Designing a nanobody against ParM

The target is the bacterial chromosome segregation protein ParM.

Target sequence: MRLSGVQKDVLFVLYGLAERQLAGPFPAMQLFSILNKGRLQPVADTNFRRSCHTLNRHGLLSKYRDNQSLMLAFGLTEAGLEIAREVYHKRLTEME

Starting nanobody: QVQLVESGGGLVQTGGSLRLSCAASGRDGFLVIMGWFRQAPGKEREFVSSINVLFGDTFYANSVKGRFTISRDNAKNTVYLQMNSLKAEDTAVYYCAASSSFSRDLSRPEEYSYWGQGTQVTVSS

All structures and outcomes here are computed predictions, and none has been tested by experiment.

The first step, G26Y/F55V (numbered sequentially along the chain), is predicted to weaken binding severely. In the starting design, the backbone of Gly26 in CDR1 hydrogen-bonds to target Gln41, and Phe55 in CDR2 lies against target Leu17, Arg20 and Ile34. The variant cannot be placed reliably. Tyrosine may crowd CDR1, or valine may be too short for the hydrophobic patch.

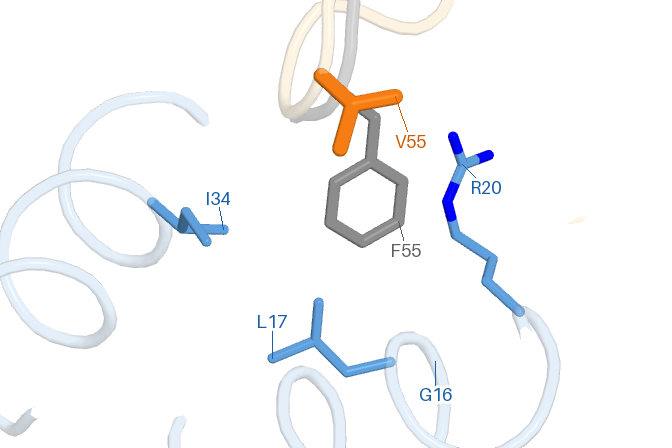
F55V overlaid on the earlier pose near target Leu17, Arg20 and Ile34, with the old side chain gray, the new one orange and target residues blue. Throughout, dashed lines are the polar contacts of just the one model drawn; the text goes by what most predictions agree on, which may be fewer bonds.

G26T/L31I/S100G, again made on the starting design, is predicted to be very damaging. Thr26 trades the bond to target Gln41 for contact with Leu40. Ile31 keeps leucine's backbone bond to target Gly38 and its packing against Leu40, while binder position 100 remains marginal. Position 26 is the natural suspect, though it is not isolated.

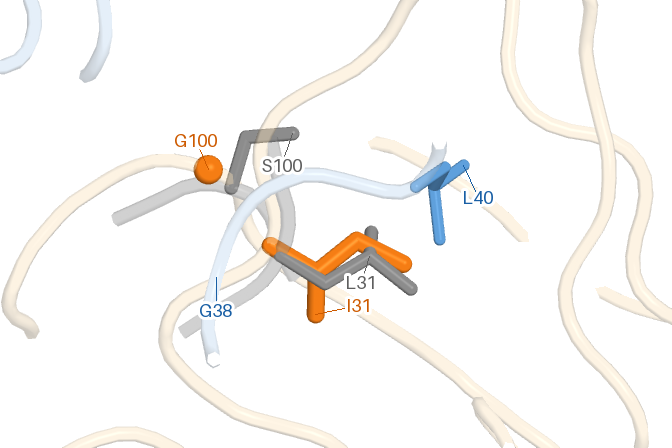
L31I and S100G, with target Gly38 and Leu40.

A large loss of binding is also predicted for L31G/F55D/S101E, which yields no dependable complex. The changes remove the leucine beside target Leu40, put a carboxylate in Phe55's largely hydrophobic site, and add another where Ser101 meets target Arg91 and Leu92. Lost packing and buried charge could both contribute.

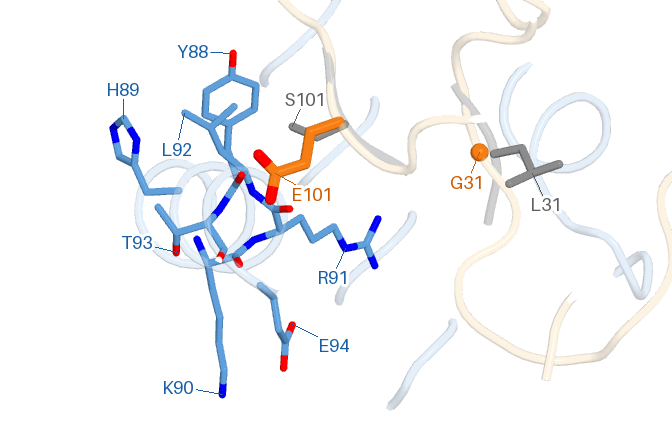
S101E and L31G overlaid on the earlier pose, with target Tyr88 through Glu94.

L31F/F55M/F102Y is predicted to be very harmful. Phe31 preserves the old contacts, but Met55 reaches only target Leu17. In CDR3, Phe102 rests on target Phe12, Gly16 and Tyr88; tyrosine keeps the first two and meets Tyr88 through a backbone hydrogen bond instead. Binder Ser101 also loses target Arg91, suggesting that the extra hydroxyl may shift the loop.

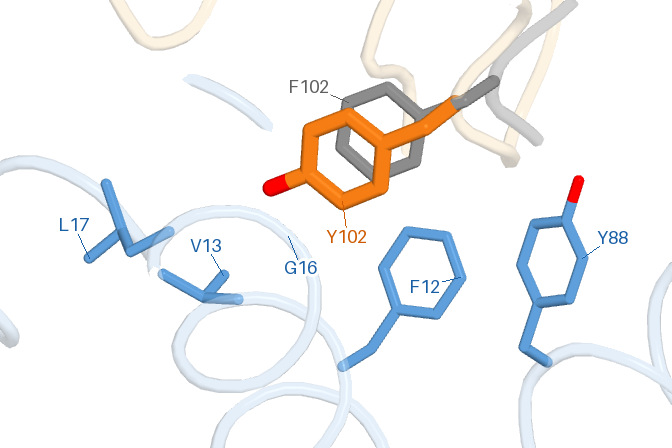
F102Y beside target Phe12, Gly16 and Tyr88.

With F30R/D57V, predicted binding falls sharply, and no reliable arrangement emerges. Binder Phe30 had sat among target Asp9, Phe12, Gly38 and Arg39, while Asp57 formed a salt bridge to target Arg20. Valine cannot make that bridge, and arginine may be a poor substitute for a ring so close to the target's own Arg39.

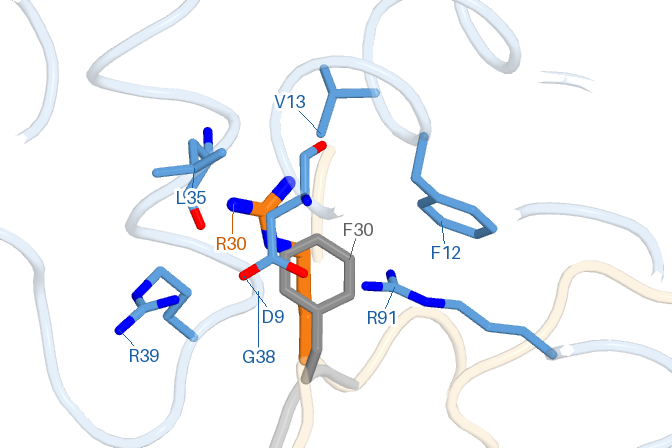
F30R overlaid on the earlier pose among target Asp9, Phe12, Gly38 and Arg39.

D28E/S103R/S113K is predicted to strengthen binding and becomes the current lead. None of the old residues has a steady target contact. Now Arg103 lies along target Leu92 and Met95 and hydrogen-bonds to the Leu92 backbone, Lys113 also reaches Met95, and Glu28 grazes target Leu40 and Gln41. Longer side chains plausibly extend the interface, though their individual shares are unknown.

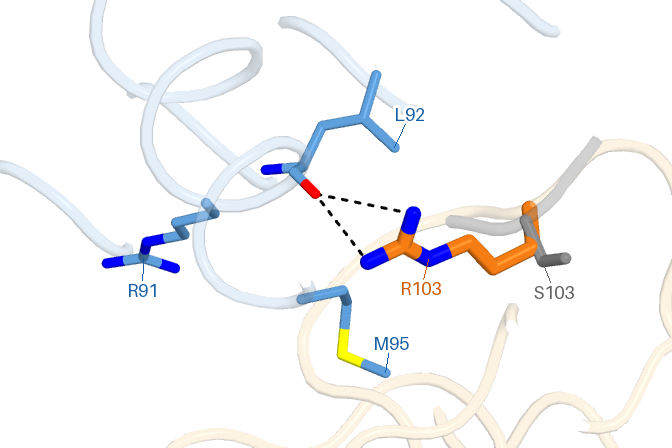
S103R beside target Arg91, Leu92 and Met95.

On this background, L31T/F55W is predicted to weaken binding. Thr31 retains the backbone bond to target Gly38 but loses Leu40. Trp55 holds target Leu17 and Arg20 without Ile34, and neighboring binder Leu54 comes off target Lys37. The bigger ring gains no new partners, but either change could be responsible.

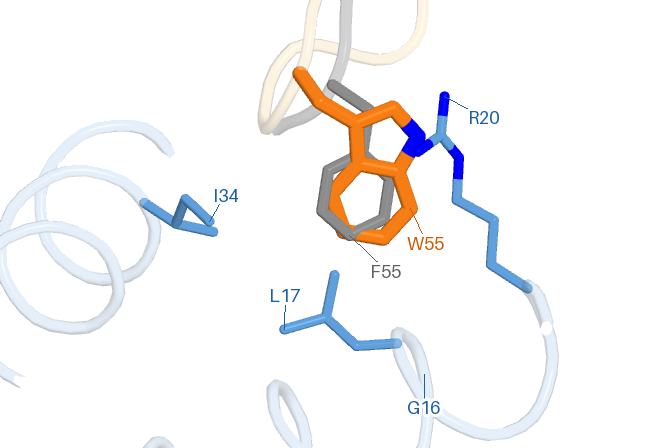
F55W with target Leu17, Arg20 and Ile34.

The prediction for F55L/F102I/E111D is severely damaging. Ile102 has no steady contact where phenylalanine covered target Phe12, Gly16 and Tyr88. Leu55 gives up target Ile34, and binder position 111 still just brushes target Met95. I suspect position 102 most, since a branched side chain may not reproduce a flat ring's fit over a helical glycine.

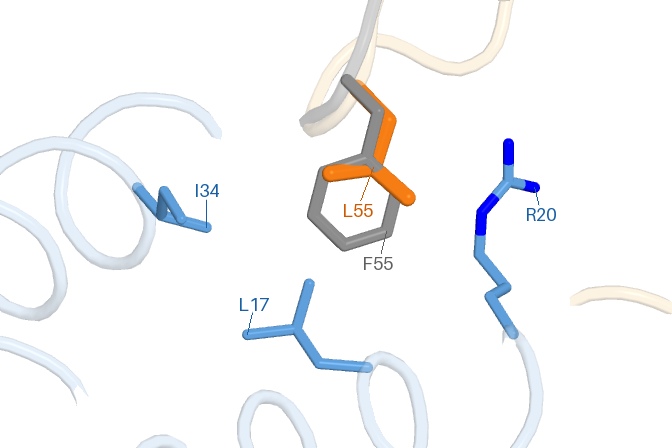
F55L against target Leu17, Arg20 and Ile34.

R27Q/R103N is predicted to be tolerated, without displacing the current lead. Binder position 27 still skims target Gln41. Asn103 loses all of arginine's contacts, and framework Asn77 loses its bond to the target Leu40 backbone, but binder Arg104 picks up target Leu92. Either that compensates, or Arg103 matters less than its contacts suggest.

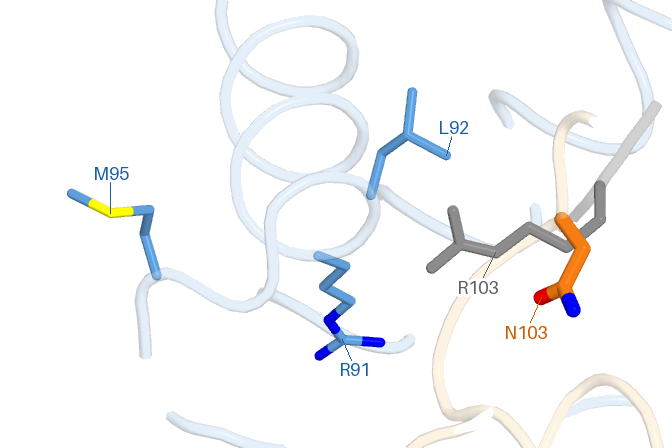
R103N near target Arg91, Leu92 and Met95.

G29L/F30M/S101R is predicted to weaken binding greatly. Leu29 loses glycine's backbone-to-backbone bond with target Leu40. Met30 keeps most of the ring's neighbors, exchanging target Leu35 for Val13, and Arg101 keeps serine's partners. Binder Leu54 and Arg103 also lose packing, so a disturbance in CDR1 may be spreading across the interface.

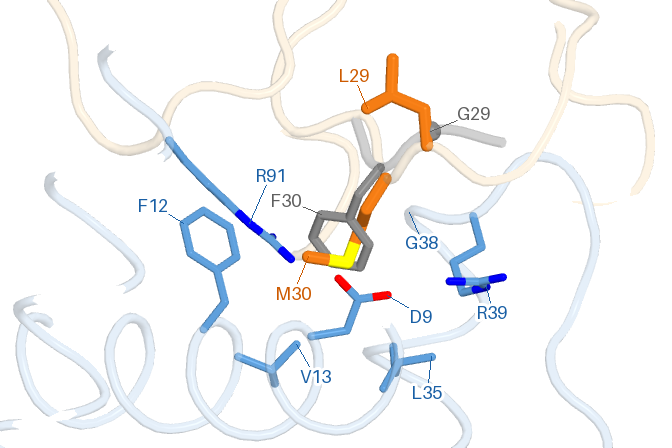
F30M and G29L, with target Phe12, Val13, Leu35, Gly38 and Arg39.

G26E/G29K/E110L is likewise predicted to be very harmful. Lys29 keeps the backbone bond to target Leu40 and adds packing there, so that bond does not require glycine. However, Glu26 loses the bond to target Gln41, Leu110 loses a faint contact with target Met95, and binder Leu54 leaves target Lys37. Replacing Gly26 again looks costly, perhaps because the loop needs its backbone freedom.

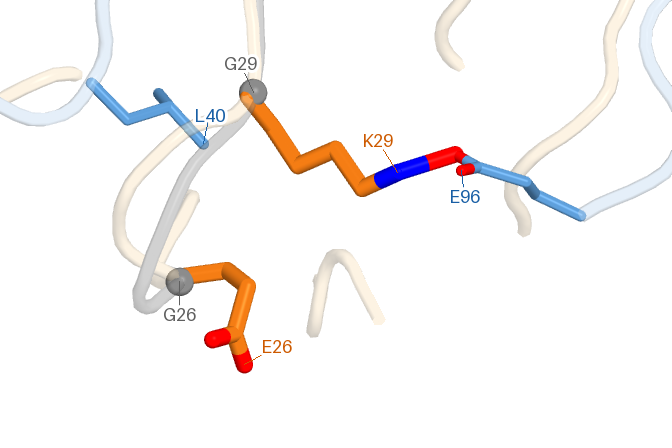
G29K and G26E, with target Leu40 and Glu96.

F55L/K113R is predicted to be harmless but no improvement, so the current lead stays. Leu55 retains only target Leu17, while binder Phe102 gains target Arg20. Arg113 stays on target Met95 and adds a salt bridge to Glu94. These gains may offset a loss at position 55, and the result strengthens the case against F102I in the earlier step containing F55L.

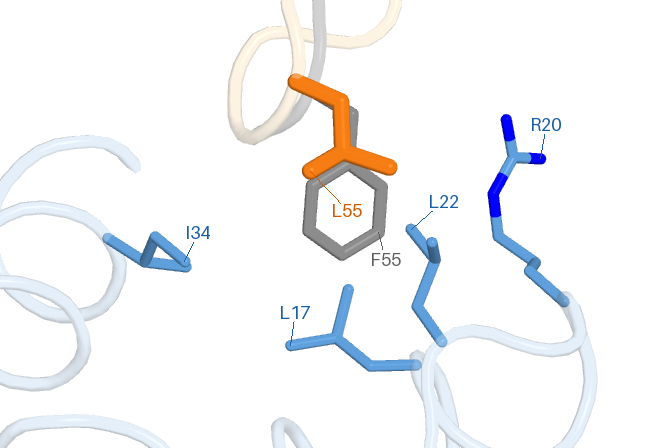
F55L with target Leu17, Arg20, Leu22 and Ile34.

I33T/V53I is predicted to be advantageous and is carried forward. Local contacts do not explain why: binder position 33 has no steady partner, and position 53 only grazes target Lys37, before and after. Elsewhere, binder Phe102 gains target Val13 and Arg20, and Gln1 reaches target Glu96. Binder Asn77 and Arg103 lose hydrogen bonds, and Ser101 loses target Arg91. The loops may be settling differently.

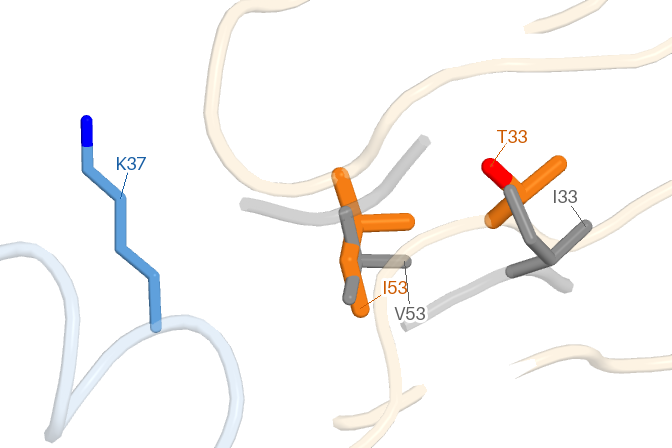
V53I and I33T, with target Lys37.

Against the new lead, R27E/F30Y/L31S is predicted to be highly damaging. Tyr30 keeps target Gly38 and Arg39 but loses Asp9, Phe12, Val13 and Leu35. Ser31 loses the backbone bond to target Gly38, and both Glu27 and Gly26 let go of target Gln41. Much of CDR1 appears to loosen, and binder Ser101 and Phe102 shed contacts too.

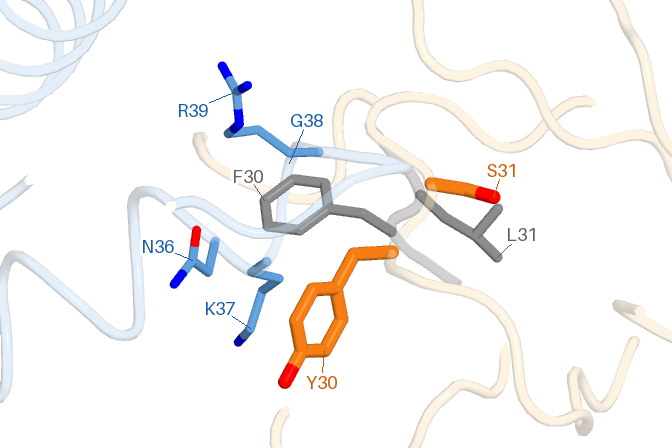
F30Y and L31S near target Asn36 through Arg39, with the old binder overlaid on the new pose.

Weaker binding is predicted for F30Y/F102Y. Tyr30 hydrogen-bonds to the target Leu35 backbone but stops packing against Val13 and Leu35. Tyr102 bonds to the target Phe12 backbone and gains Tyr15, while losing Val13, Leu17, Arg20 and the bond to Tyr88. The new hydrogen bonds apparently do not repay the lost nonpolar fit.

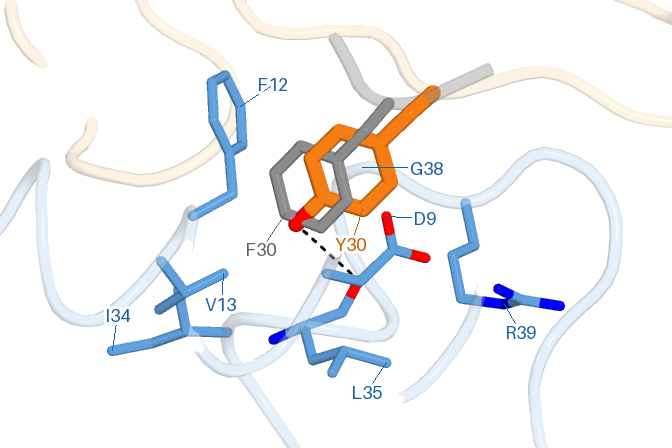
F30Y among target Asp9, Phe12, Val13, Leu35, Gly38 and Arg39.

G29K/F55P/F102I is predicted to weaken binding drastically, leaving no trustworthy complex to inspect. It replaces the glycine bonded to target Leu40 and removes both rings bordering target Leu17 and Arg20. That probably strips too much packing, and proline may also distort CDR2.

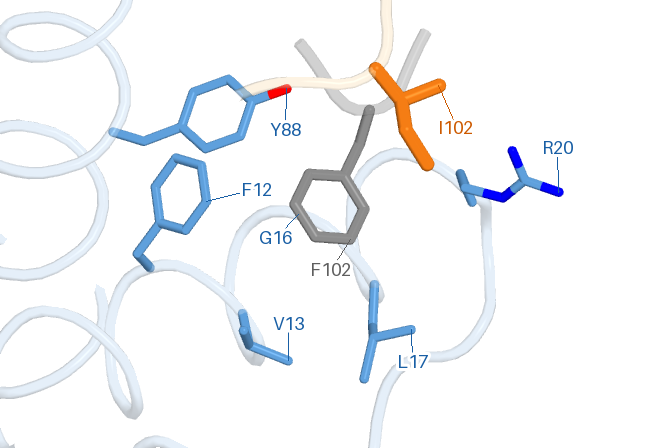
F102I overlaid on the earlier pose among target Phe12, Val13, Gly16, Leu17, Arg20 and Tyr88.

The best design overall carries D28E/I33T/V53I/S103R/S113K. Its interface is modelled with confidence, and it is predicted to bind better than the starting nanobody.

Final sequence: QVQLVESGGGLVQTGGSLRLSCAASGREGFLVTMGWFRQAPGKEREFVSSINILFGDTFYANSVKGRFTISRDNAKNTVYLQMNSLKAEDTAVYYCAASSSFRRDLSRPEEYKYWGQGTQVTVSS

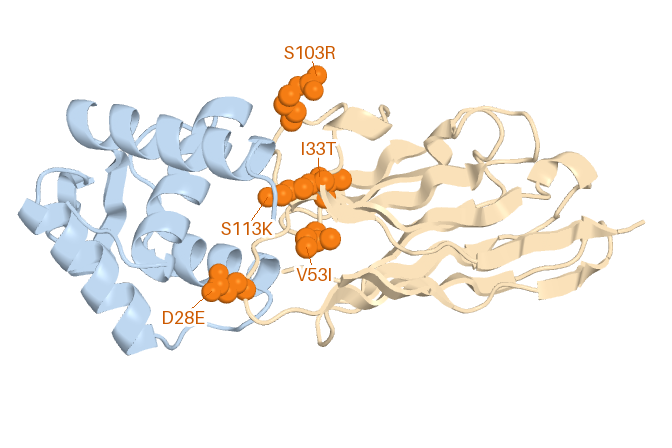
The final complex, with the target pale blue, the binder pale orange and side chains that differ from the start as orange spheres.

For this target, the predictions favor phenylalanine at binder positions 30 and 102, covering the helical surface around target Phe12 and Val13. Beside them, hydrophobic Leu54 and Phe55 meet target Ile34, and Asp57 pairs with target Arg20. Leucine at 55 is tolerated alongside K113R. CDR1 holds target Gly38, Leu40 and Gln41 through its backbone, and does best with Gly26, Gly29 and Leu31 intact.

The predicted gains lie around this core, in a set of changes that includes long, basic side chains at binder positions 103 and 113, near the target's C-terminal end, and in Thr33 with Ile53. The models argue against adding hydroxyls to the central rings or replacing them, substituting the CDR1 glycines, and putting a short, acidic or proline residue at 55. Because every step combines changes, these preferences remain inferences about individual positions.